Designing a minibinder against a cyanobacterial cohesin domain

The binder covered a surface of exposed β-strands, with neighbouring loops and a short helix, on a cohesin domain-containing protein from Cyanophyceae. In the starting model, its first strand paired through backbone hydrogen bonds with a strand near the target's N-terminus, while its other strands and its helices lay against the surrounding side chains.

Target sequence: MPNIINVGFSIQVEGGPQVPVAPIKIPVEAYDKIEVSVKPGAEVDIDVQPGEKAVSFLLIKSSMYTPSDAADDKKLTYQPQGKPAISLDNPQIYLGTESITTLLGAVKKIKFSNKLEDEAAGSGGGAAGTIATAGAEKDPAVIEILVGRDATLPAPAPEPSSTPAPETAPSP

Starting binder, 70 residues: GEINIEIDMFIKGKVVTVTITIVEDGEEETFVEVYDDLEKVLNELARYFGNPTAAQSVKQFLRAVLEANQ

The predicted pose of the binder on its target:
């Protein structure tokens, strides 16, 4: 029995008409919740839909978000494979296979990058720079991904093999 | 389980307030975001609709309303 994701819309213009928008029902055969923690300065690759089934619903939410005035190098971002990185500055909701494919591509993998370290760095928090930050005082970004797709195996979340450390600079 | 999502947009001049309420298995979360850039809001609409044609229709209507309010 398929699950139904119910989506209601309400659009109101001050001093104008209410904009009628029909509710949307998205049938999914199954959905998965993927949770990942991204420490400050880290990047994590997540297999969202490694198989061939289409993604019909995608929700990305987090315990913290990029502030609206954040510098380009101080953002929490997500990057679908083959697409530009997108700032994770609010919950991201994608409804429908056509919208998802158009905006995010196939959505096989998403890379999350957490550069929200400036809370401690801004205050001088006893640490210098990104790598030298004492690792216990800052919360990771806890990201929840809800994926609605055909009823296939949930992709196991492989531990990313990539180290969040910067690429080794060549030693001059 | 069941997921219910309500997306409420309130438009005042150039400012758009988007309130997203997500109910998952009886647990409710609410998120509020304020935009002062119409182009950002139009891009967000593409995310919310599962159909580019529906998103375009809402964009056209919003543009007409915003022009009338200027």
């Amino acid at each position: 029995m398929p699950n139904i994701i119910n989506v209601g819309f309400s659009i109101q213009v001050e001093g104008g008409p209410q904009v009628p928008v029909a509710p949307i029902k998205i049938p999914v055969e199954a959905y998965d919740k993927i949770e990942v923690s991204v420490k400050p300065g880290a990047e994590v690759d997540i297999d969202v839909q490694p198989g061939e089934k289409a993604v019909s619903f995608l929700l990305i939410k987090s315990s913290m978000y990029t502030p609206s005035d954040a510098a380009d190098d101080k953002k929490l971002t997500y990057q679908p494979q083959g697409k530009p990185a997108i700032s994770l500055d609010n919950p991201q909701i994608y409804l429908g296979t056509e919208s998802i494919t158009t905006l995010l591509g196939a959505v096989k993998k998403i890379k999350f990058s957490n550069k929200l370290e400036d809370e401690a760095a801004g205050s001088g928090g006893g640490a210098a720079g990104t790598i030298a930050t004492a690792g216990a005082e800052k919360d990771p970004a806890v990201i929840e991904i809800l994926v609605g797709r055909d009823a296939t195996l949930p992709a196991p979340a492989p531990e990313p093999s990539s180290t969040p450390a910067p690429e080794t600079a060549p030693s001059p | 389980g069941e997921i219910n999502i309500e997306i409420d947009m309130f438009i005042k001049g150039k400012v758009v307030t988007v309130t997203i309420t997500i109910v998952e298995d009886g647990e409710e979360e609410t998120f509020v975001e304020v935009y002062d850039d119409l182009e950002k809001v139009l891009n967000e609409l593409a995310r919310y609709f599962g159909n580019p044609t529906a998103a375009q229709s809402v964009k056209q209507f919003l543009r007409a309303v915003l022009e009338a309010n200027q």

All structures and binding effects described here were computed, so they are plausible estimates and not measurements. A script chose the substitutions, and each variant was built from and compared with the best design so far, called the current lead. Target residues are always identified as such, and all others belong to the binder.

Variant 1. Glu44→Ala, Arg47→Ala and Phe49→Met altered the first helix. Glu44 had grazed target Asn90, Arg47 had hydrogen-bonded to target Gln92 and contacted Tyr94 and Leu95 beside it, and Phe49 had rested on target Phe9 and Val21. The combination was predicted to be tolerated, and the starting design remained the lead. Ala44 made no lasting contact, Ala47 lost the bond to target Gln92, and Met49 kept only target Phe9. Those lost contacts seemed dispensable in this setting.

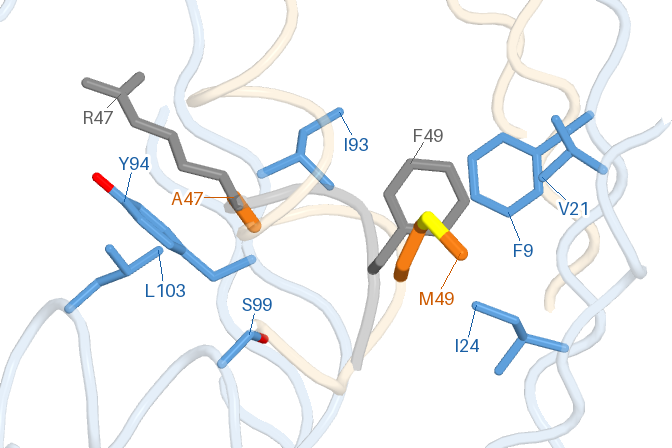
Arg47→Ala and Phe49→Met near target Phe9, Val21 and Tyr94, with old side chains in gray, new ones in orange and target residues in blue. Here and below, any dashes link polar atoms that lie close in one sampled model; the discussion ignores those that don't recur across predictions.

Variant 2. Ile20→Lys replaced a second-strand residue that lay against target Ile93. Predicted affinity increased, and this became the current lead. Lys20 still touched target Ile93 and added a hydrogen bond to the backbone of target Pro91. Lysine probably suited the site because its hydrocarbon stem could cover a nonpolar neighbour while its amino group reached a carbonyl.

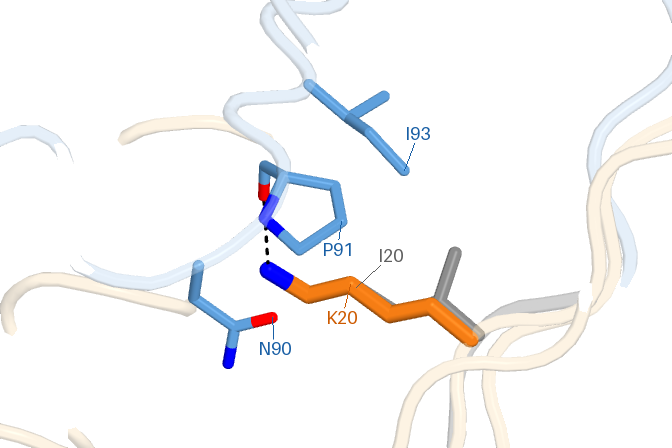
Ile20→Lys beside target Asn90, Pro91 and Ile93.

Variant 3. Phe49→Ile changed a first-helix residue that now contacted target Phe9 and Ile24. The substitution was predicted to be advantageous and was carried forward. Ile49 touched only target Phe9, but Ile3 and Asn4 formed hydrogen bonds with target Asn6. A more compact side chain may have let the paired strands settle, although the local contacts alone did not explain the gain.

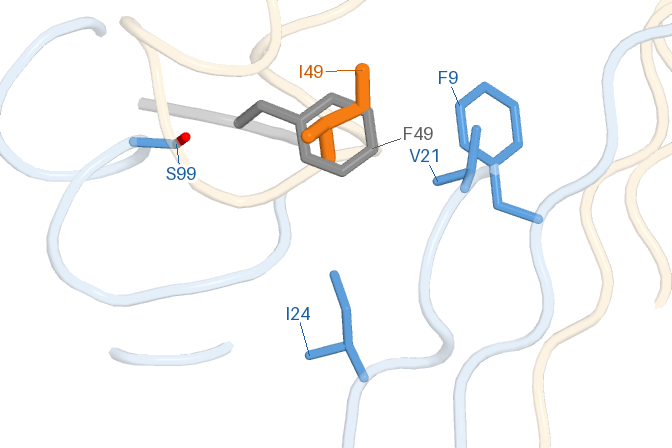
Phe49→Ile among target Phe9, Val21, Ile24 and Ser99.

Variant 4. Glu6→Tyr, Ala46→Asp and Asn69→Leu were combined. Glu6 had lain over target Gly8, the backbone of Ala46 had bonded to target Ser99, and Asn69 had bonded to the backbone of target Glu14. Predicted binding was essentially unchanged, so the lead stood. Tyr6 only brushed its partner, Asp46 added contact with target Leu103, and Leu69 rested on target Gly15. These gains may have offset losses such as the salt bridge from Lys40 to target Asp89.

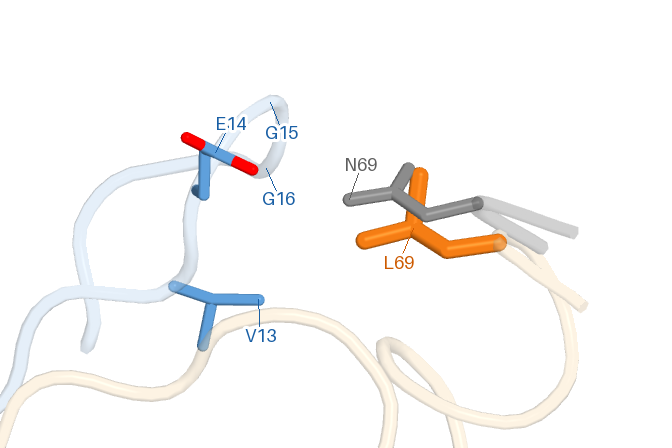
Asn69→Leu beside target Val13, Glu14, Gly15 and Gly16.

Variant 5. Ile22→Ala, Arg47→Phe and Leu62→His affected the second strand and both helices. Ile22 had touched target Leu59, Arg47 had hydrogen-bonded to target Gln92, Tyr94 and Leu95, and Leu62 had touched target Ile11. The set was predicted to be severely damaging and was discarded. The complex could not be modelled with confidence, leaving no reliable new contacts to examine. Loss of nonpolar packing and polar bonds together was a plausible cause, but no single substitution could be blamed.

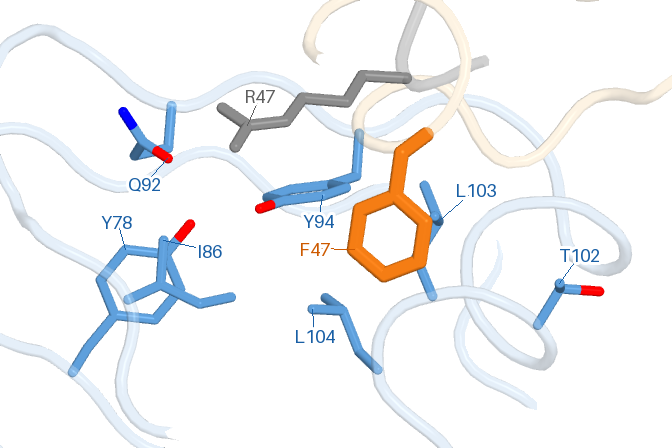
Arg47→Phe near target Gln92, Tyr94 and Leu103, with the variant superimposed on the current lead's pose.

Variant 6. Ile3→Met, Asn4→Ser and Ile7→Glu all lay in the pairing strand. Ile3 had contacted target Ile5, Tyr31 and Leu146, Asn4 had bonded to target Asn6, and Ile7 had contacted target Phe9 and Ile93. Predicted affinity decreased sharply, and the variant was dropped. The binder shifted, with Met3 reaching target Phe57 and Leu59, Ser4 scarcely meeting target Asn6, and Glu7 losing target Ile93. A carboxylate among nonpolar groups is costly to desolvate, which made Glu7 the likeliest, though unproven, cause.

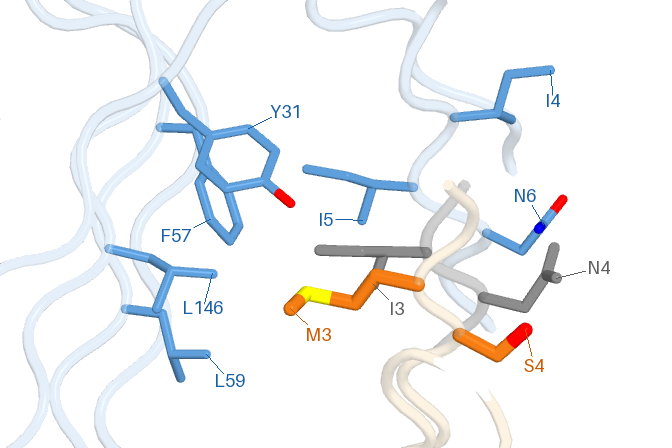
Ile3→Met and Asn4→Ser near target Ile5, Asn6, Tyr31, Phe57 and Leu146.

Variant 7. Glu6→Tyr and Asn69→Leu returned, now with Ala46→Ser. The original residues had contacted target Gly8, Glu14 and Ser99, respectively. This set was predicted to be tolerated and did not displace the lead. Tyr6 again made only glancing contact, Ser46 reached target Leu103, and Leu69 covered target Gly15 and Gly16. Position 46 apparently accepted different side chains because its hydrogen bond came from the backbone.

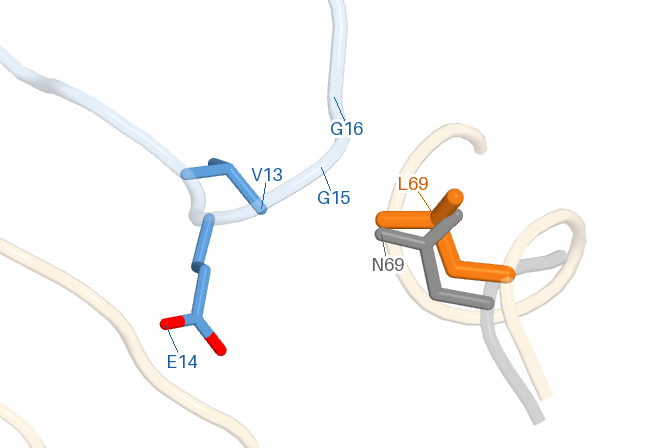
Asn69→Leu against the target segment from Val13 to Gly16.

Variant 8. Glu33→Gln removed the charge from a third-strand residue resting on target Asn90. The predicted effect was neutral, and Glu33 stayed. Gln33 lightly touched target Ser68, Asp89 and Asn90, suggesting that the charge contributed little here.

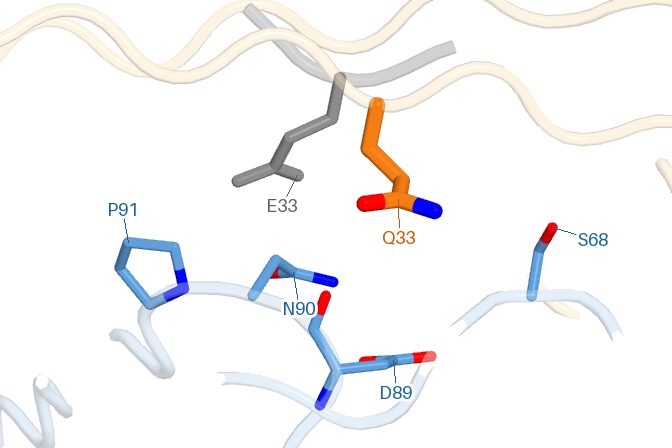
Glu33→Gln near target Ser68, Asp89, Asn90 and Pro91.

Variant 9. Glu2→Gln, Ile11→Val and Glu33→Ser were made together. Glu2 had skimmed target Ile4, Asn6 and Tyr31, Ile11 had paired with the target strand and contacted its Val13, and Glu33 had touched target Asn90. The variant was predicted to impair binding and was set aside. Val11 kept the same partners, but Gln2 and Ser33 made little or no contact. The bonds from Ile3 and Asn4 to target Asn6 also disappeared, so the strand pairing may have frayed at one end.

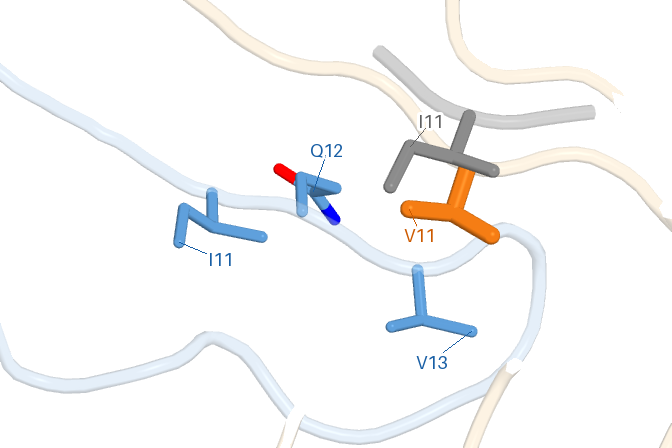
Ile11→Val beside target Ile11, Gln12 and Val13.

Variant 10. Glu33→Asp shortened the side chain lying on target Asn90 while keeping its charge. It was predicted to be tolerated, leaving the lead unchanged. Asp33 maintained the contact, so the full reach of glutamate appeared unnecessary.

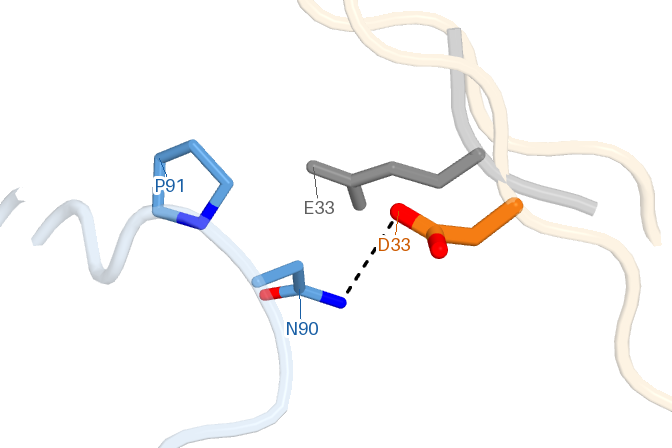
Glu33→Asp beside target Asn90 and Pro91.

Variant 11. Ile3→Met, Met9→Ile and Ala46→Ile altered the pairing strand and first helix. Ile3 had contacted target Ile5, Tyr31 and Leu146, Met9 had covered target Phe9 and Ile11, and Ala46 had offered only its backbone bond to target Ser99. Together they were predicted to improve binding, and all entered the lead. Met3 lay on target Ile5 and Phe57, Ile9 kept its predecessor's partners, and Ile46 spread over target Ser99, Thr102 and Leu103. Better coverage of the target helix and the strand preference of isoleucine at position 9 could both have helped. Met3 alone now seemed an unlikely explanation for variant 6.

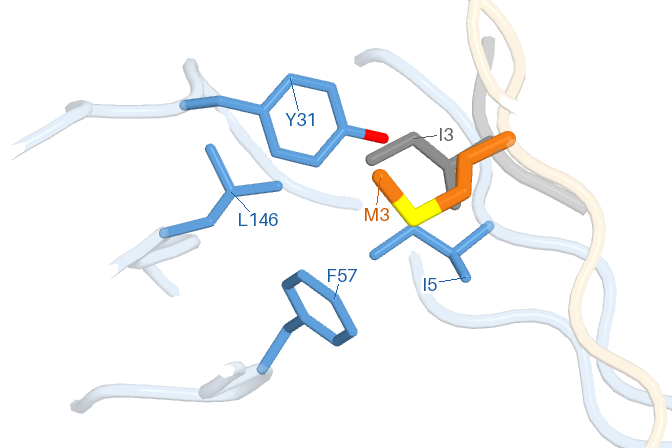
Ile3→Met among target Ile5, Tyr31, Phe57 and Leu146.

Variant 12. Arg47→Tyr replaced the residue that bonded to target Gln92 and lay along target Tyr94. Predicted affinity decreased, so arginine was retained. Tyr47 touched target Tyr94 and Leu103 but lost the bond to target Gln92, and Lys20 lost a bond to target Asn90. Because alanine had been tolerated in variant 1 without bonding to target Gln92, a poor fit of the rigid ring was a likelier explanation than that missing bond alone.

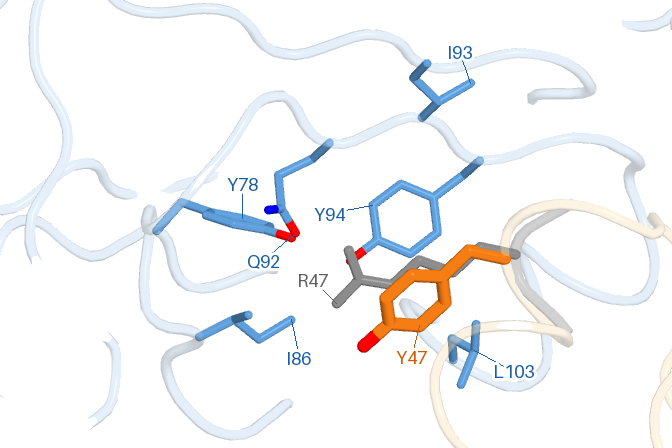
Arg47→Tyr near target Gln92, Tyr94 and Leu103.

Variant 13. Arg47→Lys, Ile49→Met and Asn51→His clustered around the end of the first helix. Arg47 had engaged target Gln92, Tyr94 and Leu95, Ile49 had touched target Phe9, and the backbone of Asn51 had bonded to target Ser99. The combination was predicted to be damaging and was not kept. Lys47 preserved arginine's contacts, but Met49 left target Phe9, and His51 turned to target Ile24 and Leu95. Rearrangement of this corner may have been responsible, since Met49 had stayed on target Phe9 in the tolerated variant 1.

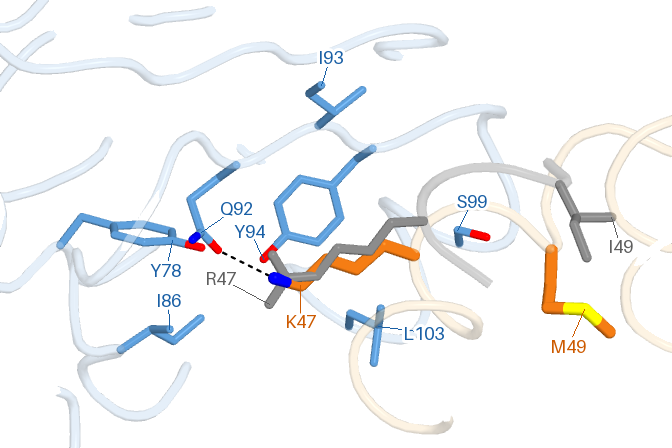
Arg47→Lys and Ile49→Met near target Gln92, Tyr94, Ser99 and Leu103.

Variant 14. Val34→Lys changed a third-strand residue with no persistent target contact. Predicted affinity stayed about level, and the lead was kept. Lys34 also stayed clear of the target, which presumably explained the indifference.

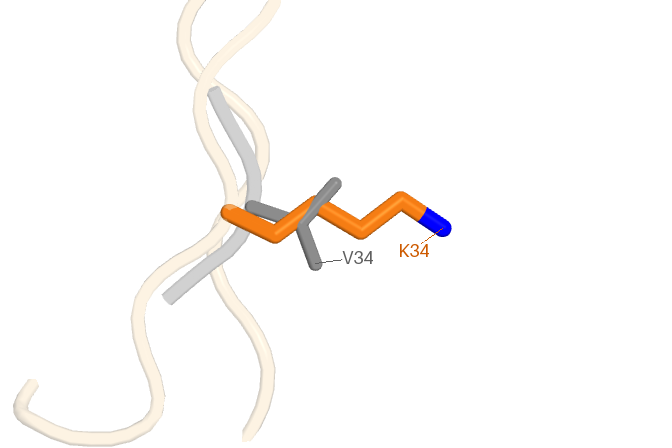
Val34→Lys, with no target residue near enough to be drawn.

Variant 15. Ile5→Met, Glu24→Leu and Arg47→Leu were combined. Ile5 had contacted target Ile5 and Phe57, Glu24 had formed a salt bridge with target Lys33, and Arg47 had bonded to target Gln92. The variant was predicted to impair binding greatly and was rejected. All the new side chains found hydrophobic partners, including target Ile93 for Met5, target Tyr31 for Leu24 and target Leu103 for Leu47. However, the salt bridge vanished, as did the bonds from position 47 to target Gln92 and Leu95. Added nonpolar contact apparently could not compensate for the combined disruption.

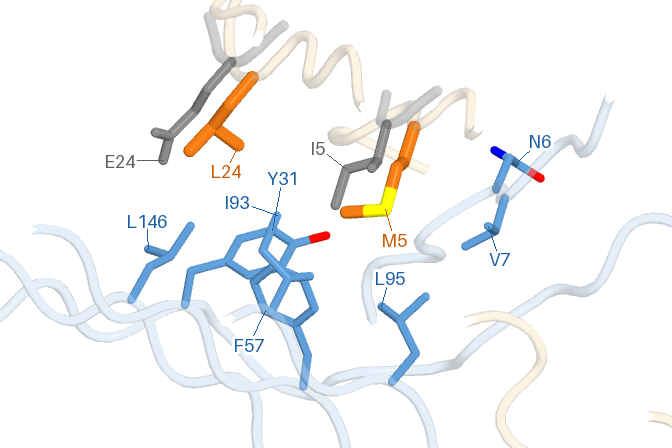
Ile5→Met and Glu24→Leu near target Val7, Tyr31, Phe57, Ile93 and Leu146.

Variant 16. Asp8→Glu lengthened a first-strand side chain that hydrogen-bonded to target Ser10. The change was predicted to be tolerated but was not adopted. Glu8 only grazed that serine, suggesting that the bond was worth little.

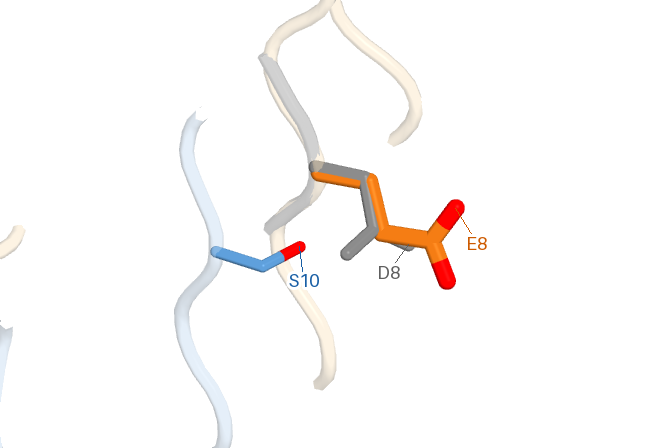
Asp8→Glu beside target Ser10.

Variant 17. Ile22→Arg was joined with Val34→Lys and Asn69→Leu. Ile22 had contacted target Leu59 and Ile93, Val34 had no steady partner, and Asn69 had just brushed target Val13. The set was predicted to be advantageous and became the current lead. Arg22 stayed on target Leu59 despite the like charge of target Lys61 nearby, Lys34 remained outside the interface, and Leu69 covered target Gly15. Met3 also gained a backbone bond to target Ile4, possibly strengthening the strand pairing. The other substitutions had appeared in neutral variants, which pointed toward Arg22, but it was never tested alone.

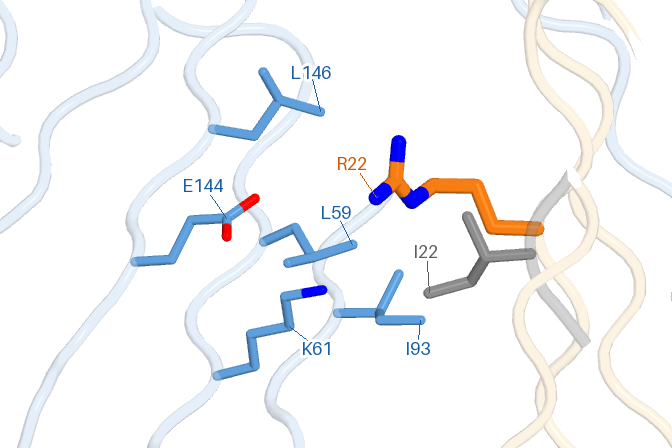
Ile22→Arg near target Leu59, Lys61, Ile93 and Glu144.

Variant 18. Tyr35→Glu replaced a third-strand residue that hydrogen-bonded to target Asn90. Predicted affinity decreased, and tyrosine was kept. Glu35 made no stable target contact, and Met3 and Ile5 lost some packing. Glutamate probably could not reproduce the ring's reach, and its charge may have been unwelcome near a loop carrying target Asp89.

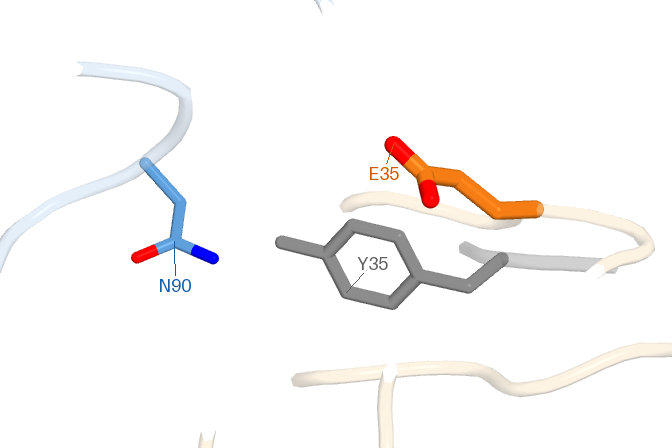
Tyr35→Glu beside target Asn90.

The best design was variant 17, which carried Ile3→Met, Met9→Ile, Ile20→Lys, Ile22→Arg, Val34→Lys, Ala46→Ile, Phe49→Ile and Asn69→Leu. Its interface was modelled with confidence, and its predicted binding was far better than that of the starting design.

Final binder: GEMNIEIDIFIKGKVVTVTKTRVEDGEEETFVEKYDDLEKVLNELIRYIGNPTAAQSVKQFLRAVLEALQ

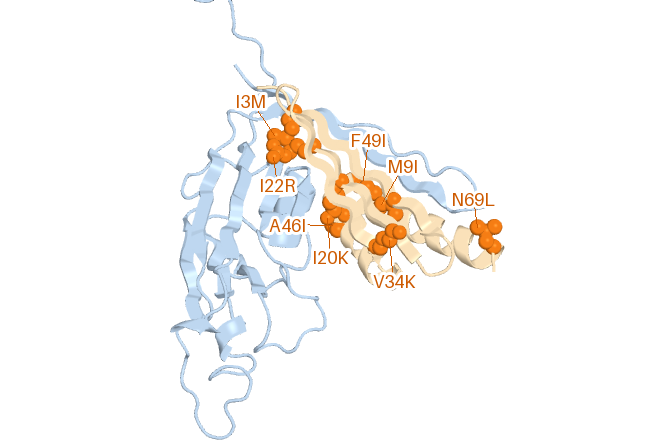
The whole final complex, with the target in pale blue, the binder in pale orange and side chains that differ from the start as orange spheres.

The predictions favored a binder whose first strand paired continuously with the target from Ile4 to Glu14. Nonpolar side chains at binder positions 3, 5, 7, 9 and 11 carried this interface, covering target Phe57, Ile5, Phe9, Ile11 and Val13. On the first helix, isoleucine was preferred to phenylalanine at position 49, against target Phe9, and Ile46 covered target Leu103 as part of a favorable combination.

Around this core, the predictions favored long side chains with polar tips: Lys20 and Tyr35 toward the target's Asn90 loop, Arg47 along target Gln92 and Tyr94, and, less certainly, Arg22 over target Leu59. Positions 8, 33 and 34 accepted the single substitutions tried. The models argued against tyrosine at position 47 and glutamate at position 35. On the evidence of combined substitutions only, they also discouraged other large nonpolar residues at position 47, a charge at position 7, and changes that loosened the N-terminal end of the strand pairing.